# Side-chain preferences of an antibody Fv against ABC-three component system middle component 6

The target is ABC-three component system middle component 6 from Methanobrevibacter, and the sequence used may represent one domain of the protein.

Target sequence: MILPNKFLEEKDSLLYVGALLLDKLDVPSSVSELWNQVNDNKSVNNYERFIITLDMLYVLNLIELKNDKIRRINNDS

Its site combines helical, strand and loop residues and is rich in charged side chains. The binder is an antibody Fv, numbered sequentially along each chain.

Starting design: VH: DVKLQESGGGLVQPGGSLKLSCAASGFTFSGDSMSWVRQTPEKRLEWVAYINKGGSSKYYPDTVKGRFTISRDNAKNTLYLQMNSLKEDTAMYYCARALRLRGSWLVLDVWGAGTTVTVSS VL: DIQMTQSPSSLSASLGGKVTITCKASQDIDNELAWYQHKPGKGPRLLIHYASRLQPGIPSRFSGSGSGRDYSFSISNLEPEDIATYYCLQTDDRYTFGGGTKLEIK

The predicted pose of the binder on its target:
């Protein structure tokens, strides 16, 4: 309930970057294609943070890798 | 009623440029992704551009990449296609709304009537 | 890139009859397949999505089926307004249309 410090801001920032990446995955994308779309975004910051965010999305079962492309998992079926 | 209306087509010389517009009404334009699709003189349909609802994500096939730019003005409910270095691009150009439908990903559910682009040497 | 092979390219049928059109994908597309009707002077009209799900307002005489790489579209009880060109579209990775099928009614 009480979450008013820097650790929470960094955590929210990773979740924010995760949502930003998901928004760009309406169309399946290679890692390099997705990076090229976000590499100038200040919230993404750098490549290491980008990869960590992708790992988070994968662990949360929000993305998958199919045919060497990242895609959102469709849960409407 | 959801409506899309393309405009800006015309005759252009090879190497020239042209900007198409698509006016949207009857839905919350800023909430939906959009695409441009063209029909060639051979009656084949070819996708040429995609843009997400906020305009932050854009995709193109290799045939037009680097020459075409999709953009949108959500305040004006208008979608654009800037076409440069025109060559084998003669076609009827359609704008279409891309929606996530139950079970389907980004299906093109509503289309305009199209605008004709002719590239004549 | 996913290729879509649509057959036949044209066909002619009698009123009240049934026709079937097929699309074959170059890889499994997980039912991410739509069918469109296209008439001159108008934009394409979405009939079916997810291989078999009819759009609201589309008559039940239109149907779709298939899975994996192989998909079919049928129109039963053909009516004069069904004169059109029909296209499949895969949406699994980007967009690829089939080559189209021109339907004529005698």
């Amino acid at each position: 309930m009480i979450l008013p410090n820097k650790f929470l801001e960094e955590k929210d920032s990773l979740l924010y970057v995760g949502a930003l990446l998901l928004d760009k995955l309406d169309v399946p994308s290679s890692v390099s294609e997705l990076w090229n779309q976000v590499n100038d975004n200040k919230s993404v910051n750098n490549y290491e943070r980008f990869i960590i965010t992708l790992d988070m999305l994968y662990v949360l079962n929000l993305i998958e890798l199919k045919n060497d492309k990242i895609r959102r998992i469709n849960n409407d079926s | 009623d959801v409506k899309l209306q393309e405009s800006g087509g015309g005759l252009v010389q090879p190497g020239g440029s042209l900007k198409l517009s698509c006016a949207a009404s009857g839905f919350t334009f800023s909430g939906d992704s959009m695409s441009w699709v063209r029909q060639t003189p051979e009656k084949r349909l070819e996708w040429v551009a995609y843009i997400n609802k906020g305009g932050s994500s854009k995709y193109y096939p290799d045939t037009v990449k680097g020459r075409f730019t999709i953009s949108r003005d959500n305040a004006k409910n208008t979608l654009y296609l800037q076409m440069n270095s025109l060559k084998e691009d003669t076609a009827m150009y359609y704008c279409a709304r891309a929606l996530r439908l139950r079970g389907s990903w980004l299906v093109l559910d509503v289309w305009g009537a199209g605008t004709t682009v002719t590239v004549s040497s | 890139d996913i290729q879509m092979t649509q057959s036949p390219s044209s066909l002619s049928a009698s009123l009240g009859g049934k026709v079937t059109i097929t699309c074959k994908a170059s890889q499994d597309i997980d039912n991410e397949l739509a069918w469109y009707q296209h008439k001159p002077g108008k934009g394409p009209r979405l009939l079916i999505h997810y291989a078999s799900r009819l759009q609201p307002g589309i008559p039940s005489r239109f149907s779709g089926s298939g899975s994996g790489r192989d998909y079919s579209f049928s129109i039963s009880n053909l009516e004069p307004e069904d004169i059109a060109t029909y296209y499949c579209l895969q949406t699994d990775d980007r967009y690829t249309f089939g080559g189209g099928t021109k339907l004529e009614i005698k």

Binder residues are labelled VH or VL, and unlabelled residues belong to the target. At the start, CDR-H2 lies against K24, D26, V27, S29 and Q37, while CDR-H3 reaches D26, R72 and N74. Aspartates in VL face K66, K69 and R71, and VL R94 pairs with E33.

Every structure and outcome here comes from computation, not experiment. Each variant makes one change to the reference, the best design up to that point.

## CDR-H3 and CDR-L1

The variant VH R100K outperforms the starting design in silico. The arginine hydrogen-bonds to N74 but sits near the like-charged R72. Lysine only grazes N74 and D76, and no longer crowds R72. Relief of repulsion may outweigh the lost hydrogen bond, and this variant becomes the reference.

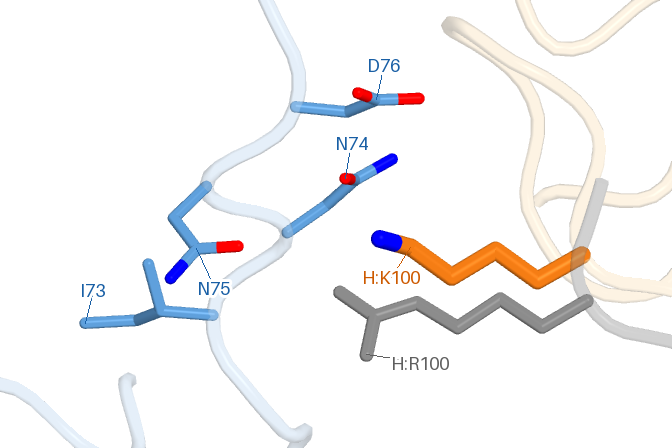
VH R100K beside target I73, N74, N75 and D76, with the old side chain in gray, the new one in orange and target residues in blue. These views use one predicted model apiece and draw its polar contacts as dashes; a bond that most other predictions lack is treated as absent in the text.

With VL D30E, the ranking is essentially unchanged. In the current reference the aspartate makes only marginal contact with K66, whereas the longer glutamate forms a salt bridge. An exposed ion pair may gain little over contact with water, and the change is not kept.

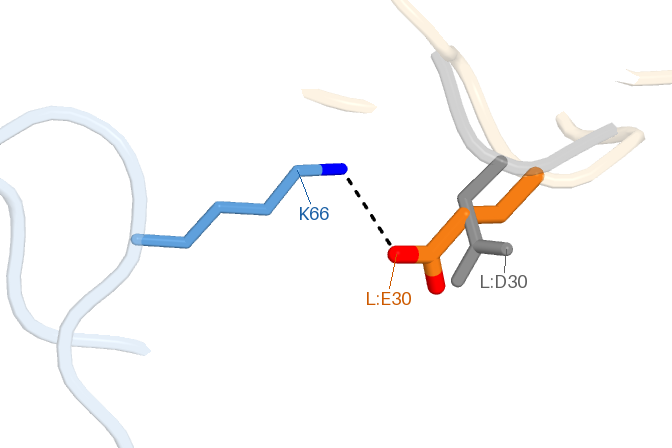
VL D30E with target K66.

VH L106H is predicted to weaken binding. Leucine packs against D26, but histidine finds no steady partner. The loop also rearranges: VH W105 gains V27 and loses N74, and VH S104 bonds to R71. The aliphatic side chain probably seats CDR-H3 better than the polar ring does, so leucine stays.

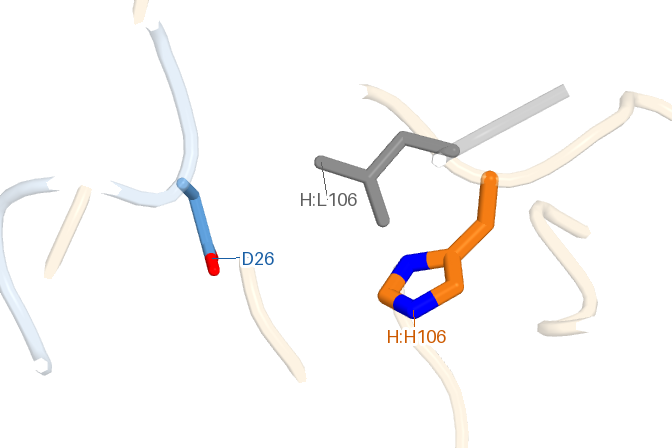
VH L106H with target D26.

## CDR-H2 along K24 to Q37

VH S57V ranks about level with the reference and is not adopted. Serine rests on K24 and hydrogen-bonds to Q37, while valine packs against both. VH K53 gains a salt bridge to D26, but VH S56 and VH Y59 lose hydrogen bonds around D23 and K24. These gains and losses appear to cancel.

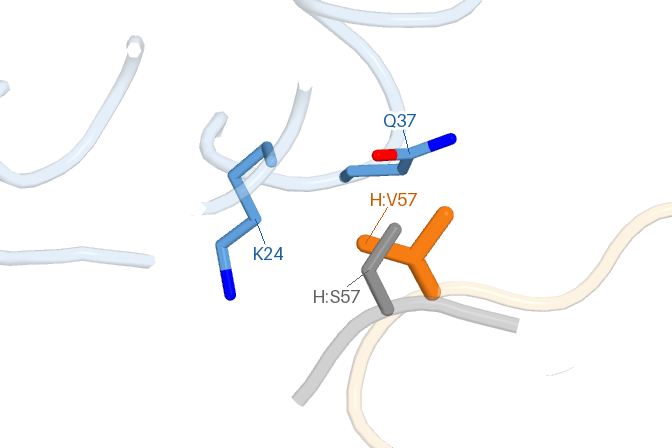
VH S57V with target K24 and Q37.

Next door, VH S56D has no appreciable predicted effect. Aspartate preserves the backbone hydrogen bond to K24 and trades serine's bond to D23 for a salt bridge with K24. One polar interaction seems simply to replace another, and serine is retained.

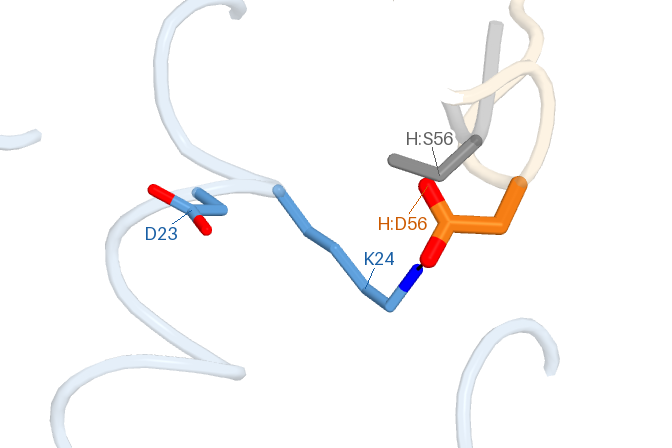
VH S56D with target D23 and K24.

The modelled interface deteriorates with VH Y59N. Tyrosine packs on V27 and Q37 and hydrogen-bonds to S29, Q37 and the K24 backbone. Asparagine, polar but much shorter, merely brushes V27. VH S57 also loses its bond to Q37, and VL R94 loses V27 and E33, suggesting that the tyrosine supports its neighbours in both chains.

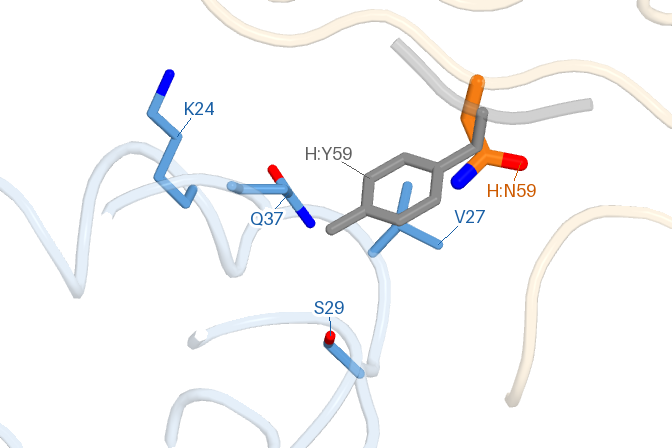
VH Y59N with target K24, V27, S29 and Q37.

VH Y59K ranks far worse than the reference. Lysine keeps the contacts with V27 and S29 and adds a salt bridge to E33, but gives up K24 and Q37. CDR-H3 contacts shift too, with VH L106 leaving D26. A flexible, charged chain seems a poor substitute for the flat ring, even when it finds an acid.

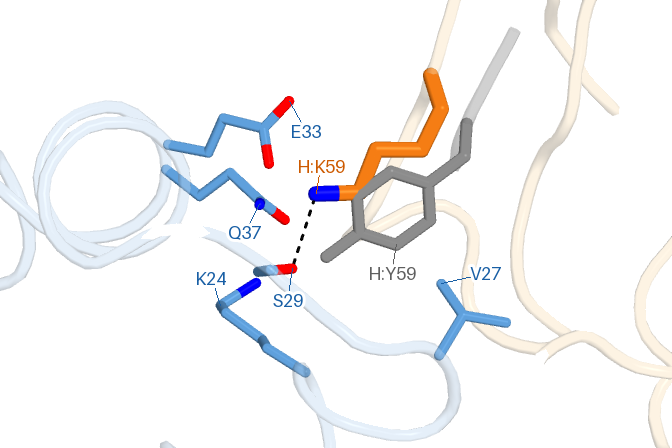
VH Y59K with target K24, V27, S29, E33 and Q37.

## The light chain near R71 and the aromatic site at V27

VL E32Y underperforms in silico. Glutamate has no steady target contact, and tyrosine achieves only a glancing one with R71. Elsewhere VH K100 gains a bond to N74, while packing loosens at K24 and K69. The contacts give no clear explanation, although removing a negative charge near a basic surface could contribute.

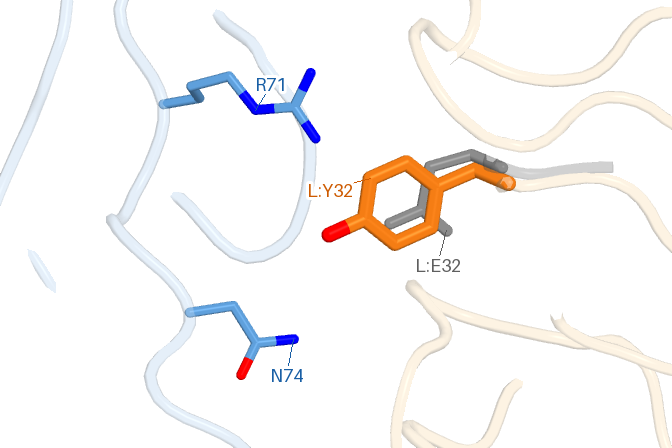
VL E32Y with target R71 and N74.

Back in CDR-H2, VH Y59L is predicted to destabilize the complex. Leucine still packs on V27 but reproduces neither the tyrosine's hydrogen bonds nor its packing on Q37, and VL R94 slips off V27. Taken with asparagine and lysine, this suggests that the position needs a broad ring and a polar tip together. Tyrosine remains in place.

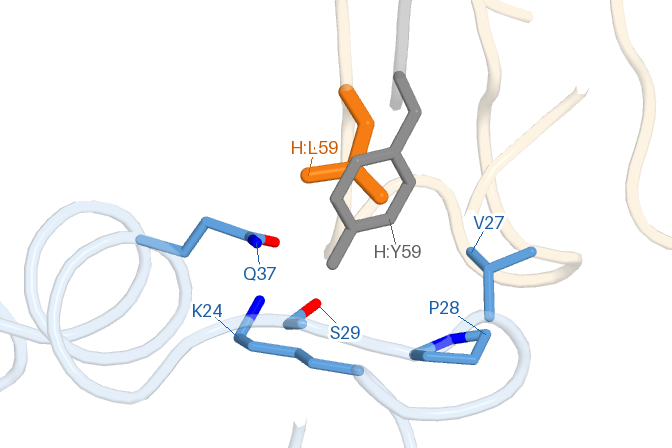
VH Y59L with target K24, V27, P28, S29 and Q37.

VL D92L also ranks worse and is discarded. Aspartate forms salt bridges with K66 and R71, and its backbone hydrogen-bonds to R71. Leucine makes no lasting target contact. A carboxylate shared between basic residues probably anchors CDR-L3 in a way that a hydrocarbon cannot.

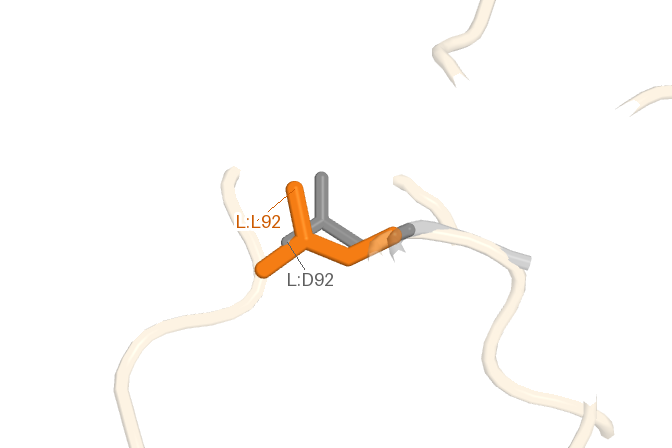
VL D92L, with the old binder laid onto the new pose and no target residue close enough to be drawn.

## CDR-H3 at the strand residues

VH W105R is predicted to strengthen binding. Tryptophan packs on D26, R72 and N74. Arginine instead forms a salt bridge with E64, hydrogen-bonds to the R72 backbone and lies against R71 despite their shared charge. New contacts also join VH K65 to E33, VH K100 to N74 and VL Q27 to N67, although VH S56 loses its bond to D23.

A long side chain with a hydrogen-bonding tip appears to suit this polar patch better than an indole, and pairing with E64 may offset the repulsion from R71. The reference now carries both VH R100K and VH W105R.

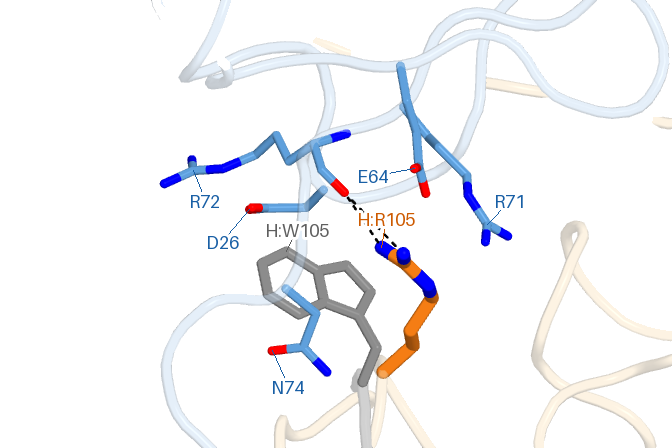
VH W105R with target D26, E64, R71, R72 and N74.

## CDR-H2 near Q37 and CDR-L1 near N67

VH K58T underperforms this reference in silico and is not kept. The lysine's backbone hydrogen-bonds to Q37, whereas threonine has no steady contact. The VH S56 bond to K24 and the VH K65 bridge to E33 also disappear. Since the original contact uses the main chain, the effect is probably indirect, with the β-branched threonine altering the local conformation.

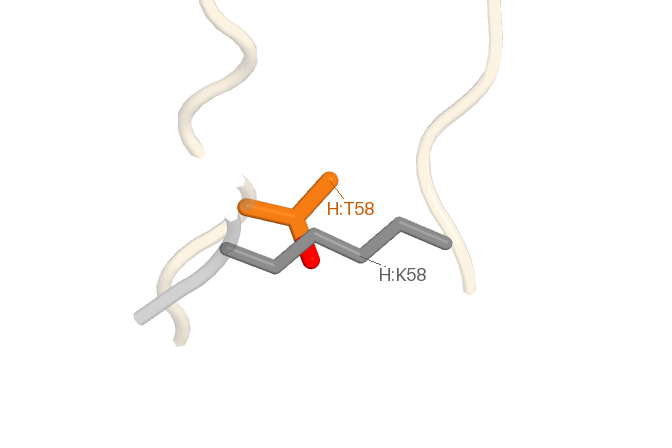
VH K58T, with no target residue close enough to be drawn.

With VH S57A, the modelled interface improves. Serine here packs on K24 and hydrogen-bonds to its backbone and to Q37. Alanine keeps only the packing, and VH Y59 also loses its bond to Q37. The contacts alone do not explain the gain, though a methyl group may fit snugly without the cost of stripping water from a hydroxyl. Alanine enters the reference.

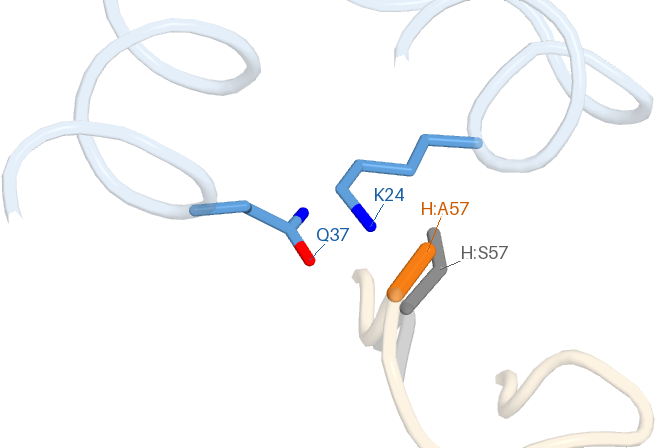
VH S57A with target K24 and Q37.

At the same position, VH A57Q is predicted to weaken binding greatly. Glutamine keeps alanine's packing on K24, adds packing on Q37 and bonds to the K24 backbone. However, VH N52 loses its bond to the D23 backbone, and VH Y59 loses its K24 bond and Q37 packing. The position appears short of room: alanine is favored, valine is tolerated in an earlier reference, and the longer glutamine seems to displace its neighbours. Alanine stays.

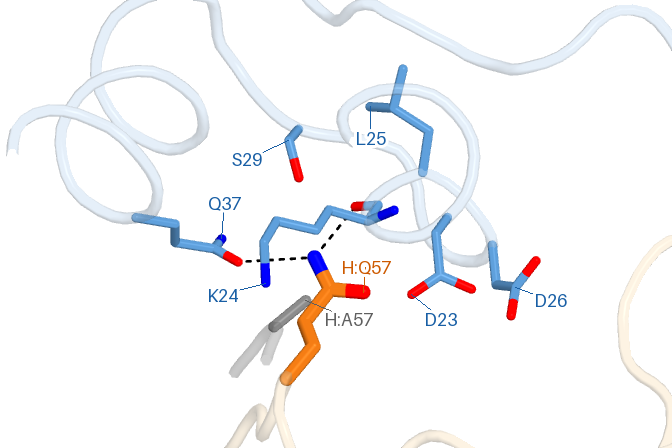
VH A57Q with target D23, K24, L25, D26, S29 and Q37.

VL Q27N leaves the ranking about where it is. Both amides hydrogen-bond to N67, so the contact seems indifferent to this difference in length. Glutamine is retained.

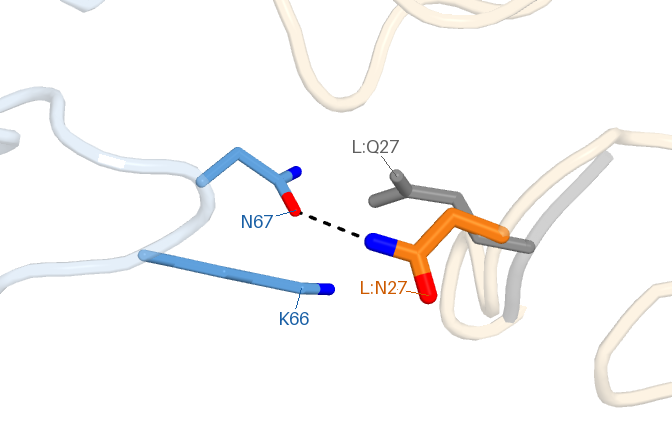
VL Q27N with target K66 and N67.

## What the target favors

The best design combines VH R100K, VH W105R and VH S57A. It ranks far better than the start, and its interface is predicted with confidence.

Final design: VH: DVKLQESGGGLVQPGGSLKLSCAASGFTFSGDSMSWVRQTPEKRLEWVAYINKGGSAKYYPDTVKGRFTISRDNAKNTLYLQMNSLKEDTAMYYCARALKLRGSRLVLDVWGAGTTVTVSS VL: DIQMTQSPSSLSASLGGKVTITCKASQDIDNELAWYQHKPGKGPRLLIHYASRLQPGIPSRFSGSGSGRDYSFSISNLEPEDIATYYCLQTDDRYTFGGGTKLEIK

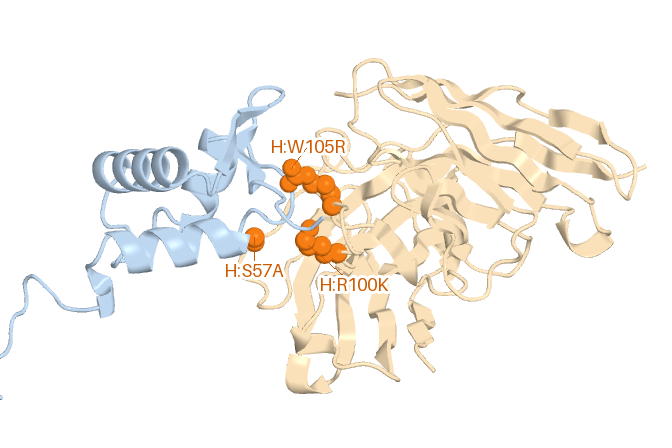
The whole final complex, with the target in pale blue, the binder in pale orange and side chains that differ from the start as orange spheres.

Along K24 to Q37, the predictions favor tyrosine at VH 59, covering V27 while bonding to S29 and the K24 backbone. They favor a small alanine at VH 57 and lysine over threonine at VH 58. In CDR-H3 they prefer lysine to arginine at VH 100, arginine at VH 105 to reach E64 and the R72 backbone, and leucine at VH 106 against D26. The basic patch of K66 and R71 is best met by aspartate at VL 92. VL D93 and VL R94 pair with K69 and E33 in the model, but neither is varied.

The predictions argue against replacing the VH 59 ring, placing a long side chain at VH 57 or histidine at VH 106, and exchanging the acids at VL 32 and VL 92 for bulky neutral residues. A new salt bridge alone is not a reliable guide: those at VL 30 and VH 56 bring no computed benefit, and the one at VH 59 accompanies a large predicted loss.